The target is tRNA-guanine(15) transglycosylase from Archaea, possibly just one domain of it.

Target sequence: MKIKSRNVLRKTDEKALINDIVEAFGDASAFINKKLEHVATDEWEFIFVEGESMLFKVEGKVFPTVKGALRLNPARRRVVVDPGAVKFLINGADVMGPGVVEADPSIKEGDLVIVVEKAHGKALAIGRALVAGNEMPGKKGKAVKSIHYVGDELWNLEQK

Starting minibinder sequence: MSLREKVLEVLKEIQEEVDENGSLEDFKIYDVSVDGSSSIMILILEDEGTYYLFLQLRKNGKKTTEAITSKDIDELKEEVLEEVDKFE

Predicted structure:
Amino acid sequence: MKIKSRNVLRKTDEKALINDIVEAFGDASAFINKKLEHVATDEWEFIFVEGESMLFKVEGKVFPTVKGALRLNPARRRVVVDPGAVKFLINGADVMGPGVVEADPSIKEGDLVIVVEKAHGKALAIGRALVAGNEMPGKKGKAVKSIHYVGDELWNLEQK
Amino acid sequence: MSLREKVLEVLKEIQEEVDENGSLEDFKIYDVSVDGSSSIMILILEDEGTYYLFLQLRKNGKKTTEAITSKDIDELKEEVLEEVDKFE
């Protein structure tokens, strides 16, 4: 993945972004009084905060990266997995229903979600819900399609 | 510095936390570039007295991912180093 452009956000774009984050997650404090940059690569568009890839554009929507989710610790759109799922997630596997301990019941099929581990709620992957959140625990088959995960090319973008 | 030396540094940090607190207090992600073509990632947690460690090693386009589980931190560290030695 190669960076093609990197520019500080204009004030109007910053304001719009902050409004979007507040609407989606209820808290944008991580973005206030910070250096915000729009970064475009050959595959993804990002918002960097103080040099970290905090948000990316996925299917026309801005959503936290795994690094962003670790920093923001969002309470919404969480899919909780047991420790046995972690090794598969860091290899890019989709989340299987038997590995899901619980999931935010507000999640609808097609929603972007944050996959977190059970013990401490730390984000490991970003994915798309394949079923509603209340249908995920124990579901036979896939529950979440993996989009981005700890240790992938996106995660490593900041390491030159 | 080698992959092995870097892994040893991470294992030392993990051991120090266990020694100080009697346990791991948080889920930890260690993601370290060793040089331009190699890196390590270690994820570790403790649940009900059991350590779950996930080791990912990269070198010159080669990658391995291992899951290592033990109730004994010394045994865990030995198994991690065995995987590093097998990888290299």

All structures and binding effects here come from computer predictions, not measurements.

With phenylalanine in place of the binder's Ile29, is predicted binding stronger or weaker? Neither; it is about equal. On the first strand, the ring keeps isoleucine's contact with the target's Val150 and also reaches Trp155. Elsewhere, one salt bridge is lost and another forms, so gains and losses may cancel. The starting design remains the parent, the best so far, on which each mutant is built.

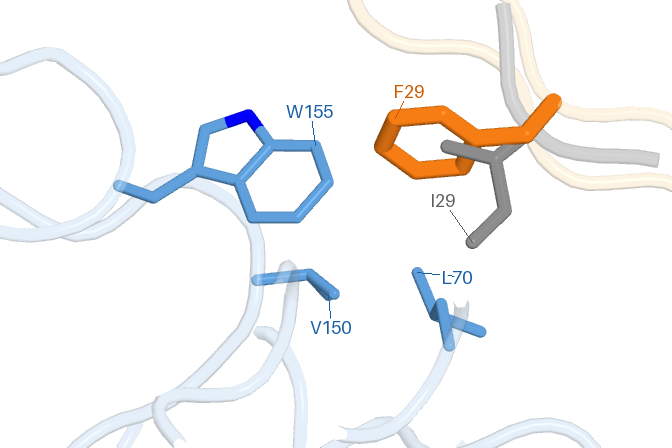
Phenylalanine in place of Ile29 near the target's Val150 and Trp155, with the old side chain gray, the new one orange and target residues blue. These views use one predicted model apiece and draw its polar contacts as dashes; the description keeps to bonds found in a majority of the models.

Does leucine in place of the binder's Phe27 reduce predicted affinity? No, it raises it. This loop residue still rests against the target's Glu117, His120 and Lys122, though it gives up Leu124 and a backbone hydrogen bond to His120. The binder's Glu46 now bonds to that histidine through its backbone. A smaller nonpolar side chain may let the neighboring strand settle closer. This mutant becomes the parent.

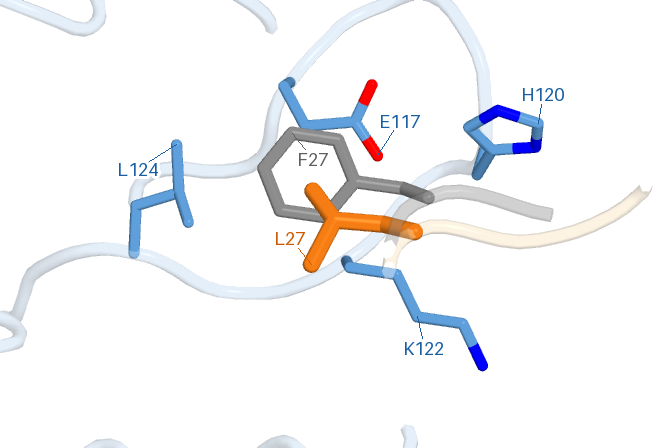
Leucine in place of Phe27, with the target's Glu117, His120, Lys122 and Leu124.

Does leucine in place of the binder's Met41 improve predicted binding? Yes, it goes up. On the second strand, leucine keeps the contact with the target's Val150 but leaves Gly151, while the binder's Gln56 and Lys63 gain hydrogen bonds to the target's Asn91. Being less flexible than methionine, leucine may offer a better-defined hydrophobic surface. The change is kept.

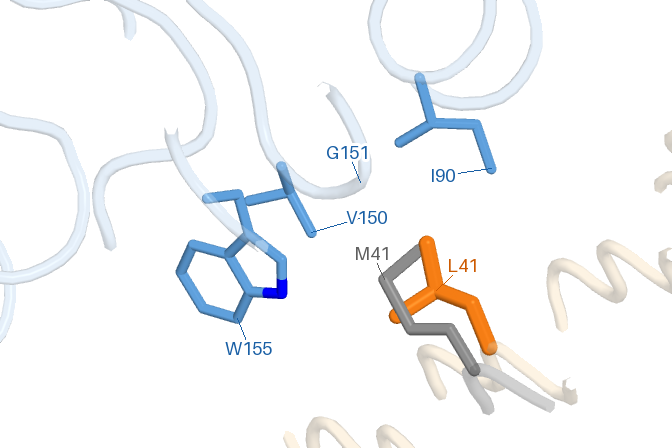
Leucine in place of Met41, near the target's Ile90, Val150 and Gly151.

Is methionine in place of the binder's Leu43 predicted to make binding stronger or weaker? Weaker. This second-strand leucine only grazes the target's hydrophobic Val86, Ile90, Leu124 and Val150. Methionine presses against Leu124, but the binder's Gln56 and Lys63 lose their hydrogen bonds to the target's Ile90 and Asn91. The longer side chain may shift the sheet, and Leu43 stays.

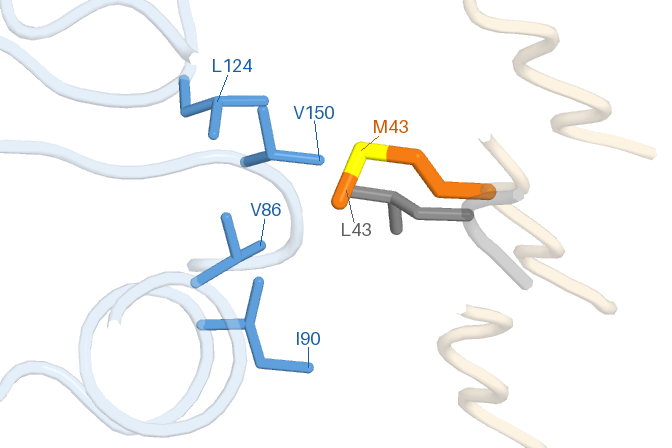
Methionine in place of Leu43, among the target's Val86, Ile90, Leu124 and Val150.

Does asparagine in place of the binder's Leu27 lower the expected affinity? Yes, sharply. Leucine lies against the target's Lys122, whereas asparagine also touches His120 and hydrogen-bonds to Glu117. However, the binder's Gln56 loses its bonds to the target's Ile90 and Asn91. A new polar bond apparently cannot replace nonpolar cover in this loop, so the parent stands.

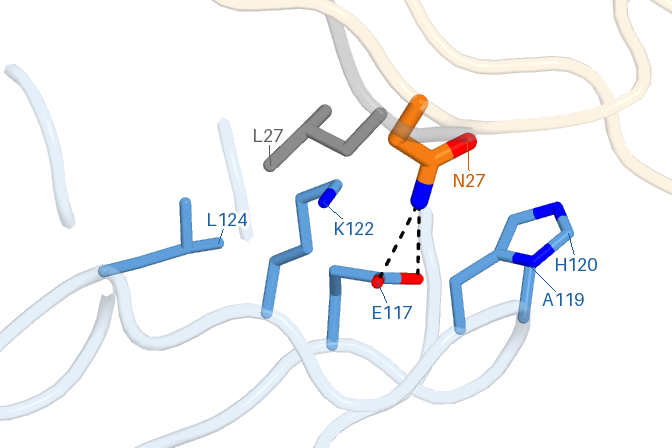
Asparagine in place of Leu27, beside the target's Glu117, His120 and Lys122.

Do valine in place of the binder's Phe54 and tyrosine in place of its Gln56 improve modelled binding? No, it worsens. Both sit on the third strand. Valine touches the target's Lys87 and Ile90, where phenylalanine covered Val86 and Lys87. Tyrosine merely brushes Gly151, abandoning glutamine's hydrogen bonds to the Ile90 backbone and Asn91. Either change could be responsible, and neither is kept.

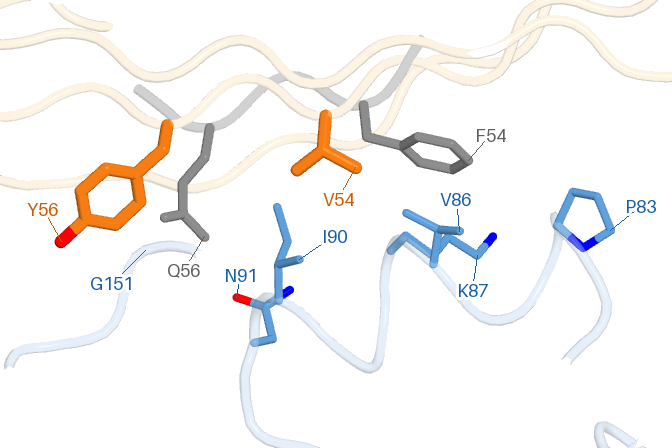
Valine and tyrosine in place of Phe54 and Gln56, facing the target's Val86, Lys87, Ile90 and Asn91.

Stronger or weaker: what is predicted for phenylalanine in place of the binder's Leu24? Weaker. Both residues make only glancing contact with the target's His120 from their loop, and no other contacts shift, so the interface does not explain the decline. Leu24 stays.

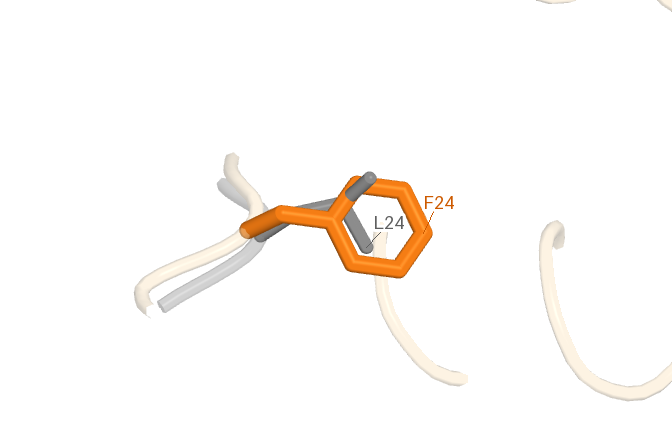
Phenylalanine in place of Leu24, with no target residue close enough to draw.

Do valine in place of the binder's Leu43 and lysine in place of its Tyr52 reduce computed affinity? No, they leave it about as it is. Valine turns leucine's loose fit into a contact with the target's Val86, while lysine, on the third strand, nearly loses tyrosine's hold on Pro83. The effects may offset each other, or both may be small. The parent is unchanged.

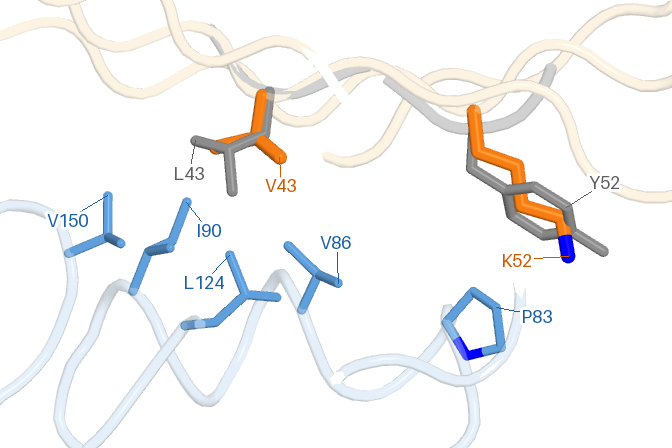
Valine and lysine in place of Leu43 and Tyr52, near the target's Val86 and Pro83.

Is the binder predicted to bind better with glutamate in place of its Asp31? Yes, binding goes up. Either acid hydrogen-bonds from the first strand to the target's Trp155. The binder's Leu27 and Glu46 regain contacts with the target's His120, although Gln56 and Lys63 lose their bonds to its Asn91. Glutamate's extra carbon may allow an easier reach to the tryptophan. This mutant is the new parent.

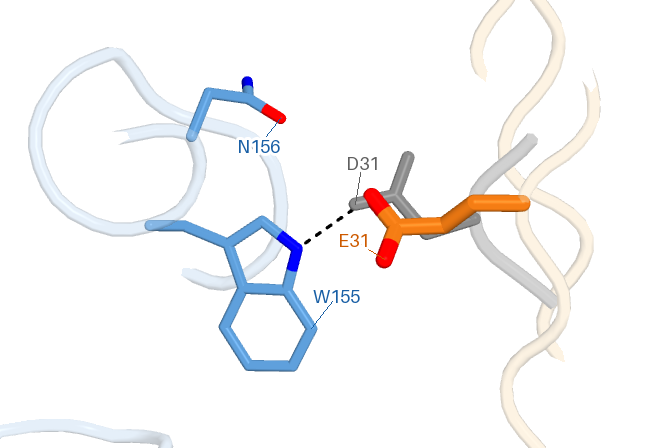
Glutamate in place of Asp31, beside the target's Trp155 and Asn156.

With glutamine in place of the binder's Glu46 and valine in place of its Thr65, is predicted binding stronger or weaker? Stronger. Position 46, on the second strand, retains its backbone bond to the target's His120. On the fourth strand, valine gives up threonine's hydrogen bond to the target's Asn91 but still touches Ile90 and Asn91, and adds Lys87. A methyl replacing a hydroxyl plausibly suits this helix face, but the credit cannot be divided. Both changes carry forward.

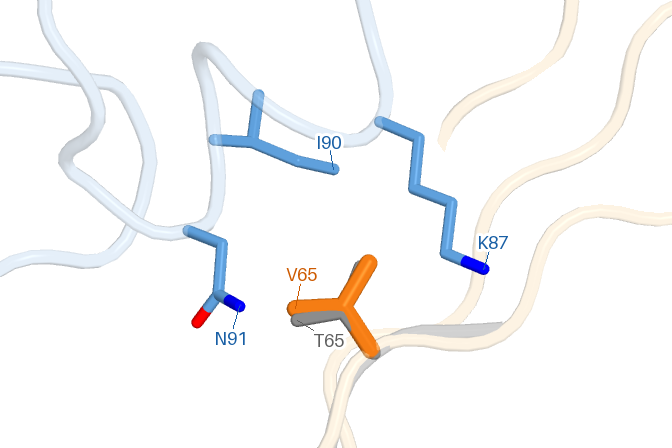
Valine in place of Thr65, against the target's Lys87, Ile90 and Asn91.

Does tryptophan in place of the binder's Ala67 reduce predicted affinity? Yes, by a wide margin. From the fourth strand, alanine touches only the target's Lys87, while tryptophan adds Val86 and Ile90. Yet the binder's Ile29, Leu45 and Asp47 lose their respective contacts with the target's Val150, Pro83 and Lys118. The bulky ring probably displaces the sheet, and alanine stays.

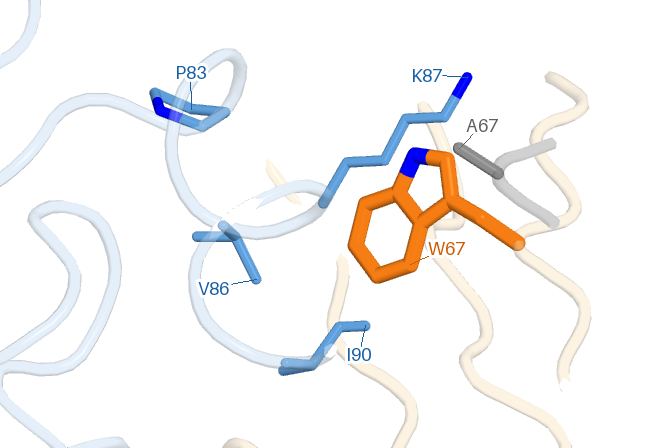
Tryptophan in place of Ala67, against the target's Val86, Lys87 and Ile90.

Do aspartate in place of the binder's Glu25 and isoleucine in place of its Leu43 improve expected binding? No, it stays about the same. Either loop acid hardly meets the target's His120. Isoleucine sits more snugly than leucine against the target's Ile90 and Val150, but the binder's Phe54 loses contact with that same Ile90. These conservative changes seem only to redistribute packing, and they are not kept.

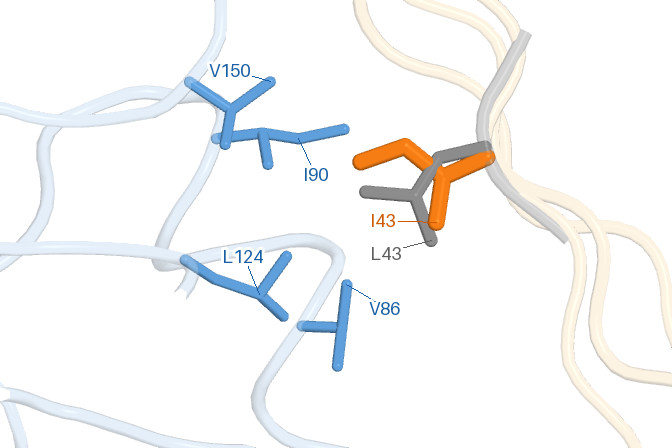
Isoleucine in place of Leu43, near the target's Ile90 and Val150.

Does tryptophan in place of the binder's Phe54 give stronger or weaker predicted binding? Neither; it is about equal. Tryptophan covers the target's Val86, Lys87 and Ile90 as phenylalanine does, and extends to Pro83. Meanwhile the binder's Leu27 slips off the target's Glu117 and His120. The helix seems to accept either aromatic ring, and the parent keeps Phe54.

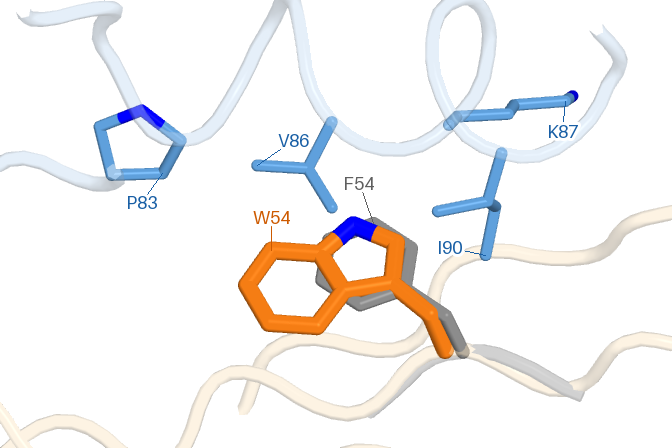
Tryptophan in place of Phe54, along the target's Pro83, Val86, Lys87 and Ile90.

Does glutamate in place of the binder's Phe54 lower modelled affinity? Yes, it lowers it. Glutamate touches the same target residues, Val86, Lys87 and Ile90, but forms no salt bridge with the lysine. Burying an unpaired charge against nonpolar side chains is likely costly, so the change is dropped.

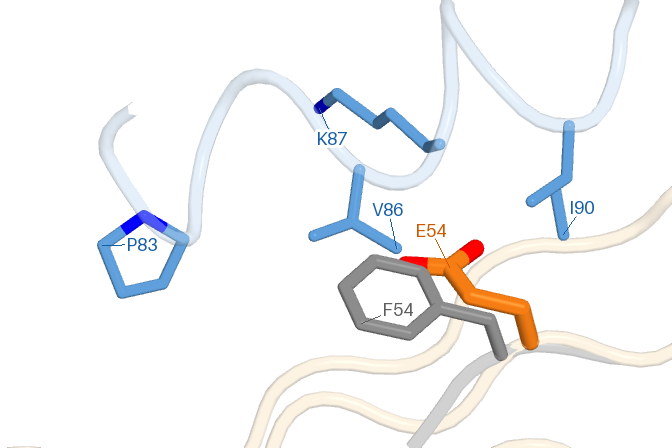
Glutamate in place of Phe54, facing the target's Val86, Lys87 and Ile90.

Do arginine in place of the binder's Leu43 and glutamine in place of its Leu45 improve predicted binding? No, it becomes far worse. In the parent, these second-strand leucines face the target's hydrophobic patch and rest on its Pro83 and Glu117, respectively. The mutant has no reliably modelled binding arrangement, so its contacts are unknown. Polar groups probably suit this surface poorly, though neither change can be singled out. Both leucines stay.

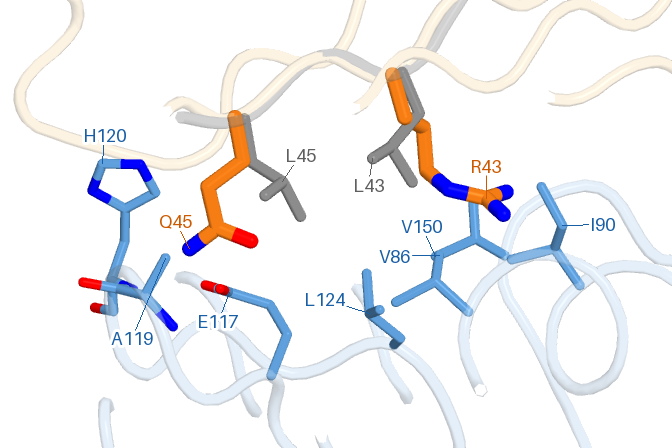
Arginine and glutamine in place of Leu43 and Leu45, laid onto the parent's pose near the target's Val86, Ile90, Glu117 and Leu124.

Is binding predicted to be stronger or weaker with tyrosine in place of the binder's Leu27? Weaker. Tyrosine keeps leucine's contacts, adds the target's Leu70 and Leu124, and hydrogen-bonds to the Ala123 backbone. However, the binder's Gln46 loses its backbone bond to the target's His120. As with phenylalanine, a ring here may hold the neighboring strand away. Leucine is retained.

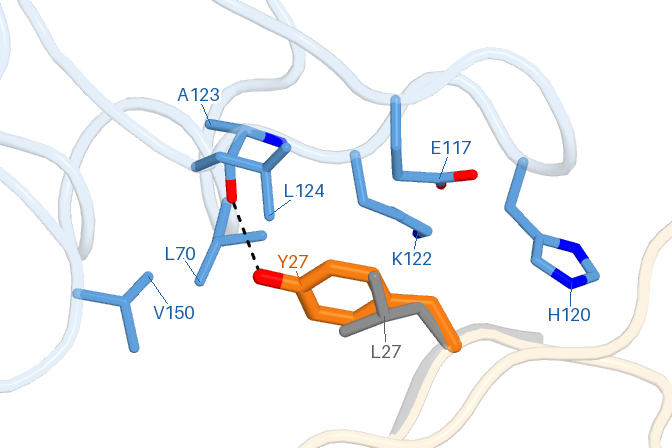
Tyrosine in place of Leu27, among the target's Leu70, His120, Ala123 and Leu124.

Does tryptophan in place of the binder's Leu43 reduce predicted affinity? Yes, greatly. Where leucine fits loosely, tryptophan presses on the target's Val86, Glu117 and Leu124. The binder's Leu27 comes away from the target's Glu117 and His120, and its Ile29 from Val150, suggesting that the ring overfills the space. The parent stands.

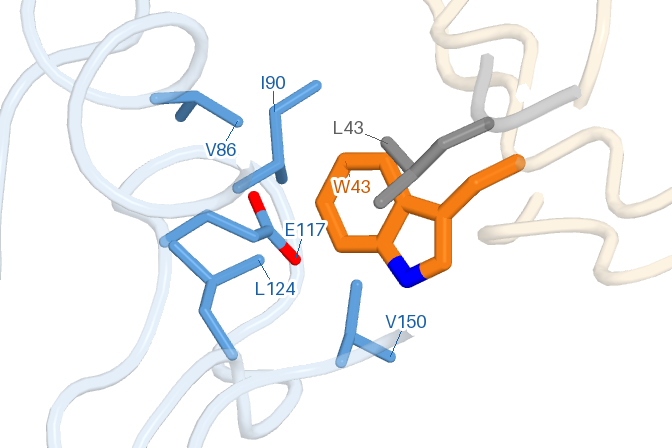
Tryptophan in place of Leu43, against the target's Val86, Glu117 and Leu124.

The best design overall carries Leu27, Glu31, Leu41, Gln46 and Val65. It is predicted to bind far better than the starting design, with a confidently modelled interface.

Its sequence: MSLREKVLEVLKEIQEEVDENGSLEDLKIYEVSVDGSSSILILILQDEGTYYLFLQLRKNGKKTVEAITSKDIDELKEEVLEEVDKFE

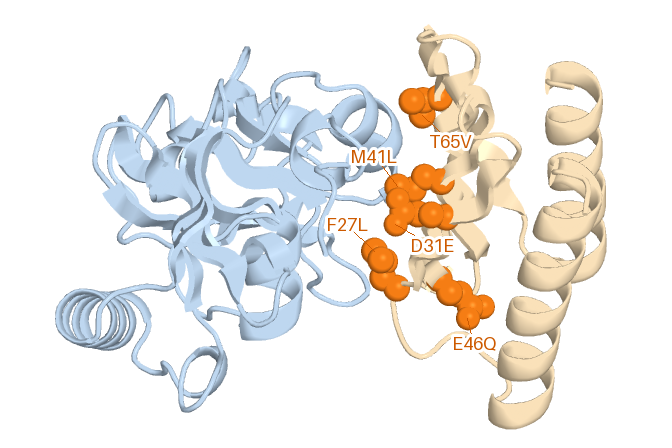
The final complex, with the target pale blue, the binder pale orange and side chains that differ from the start as orange spheres.

For this target, the predictions favor a sheet with nonpolar side chains of well-matched size. Against the target's helix bearing Val86, Lys87 and Ile90, they favor an aromatic at binder position 54, a small alanine at 67 and possibly valine at 65. Toward the target's Val150, leucine suits position 41, and isoleucine or phenylalanine suits 29. Position 43 appears to need a compact branched residue, while leucine does best at 27, beside the target's His120 and Lys122.

Polar contacts complete the favored design. The binder's Glu31 bonds to the target's Trp155, and its Gln56 and Arg58 to the target's backbone. Its Asp26, Asp47 and Glu48 pair with the target's Lys122 and Lys118, although these salt bridges are not tested directly.

The predictions argue against asparagine or rings at 27, long or bulky residues at 43, an acid at 54, tryptophan at 67, phenylalanine at 24, and making both 43 and 45 polar. Extra contacts at one position often fail to help when others are lost across the sheet.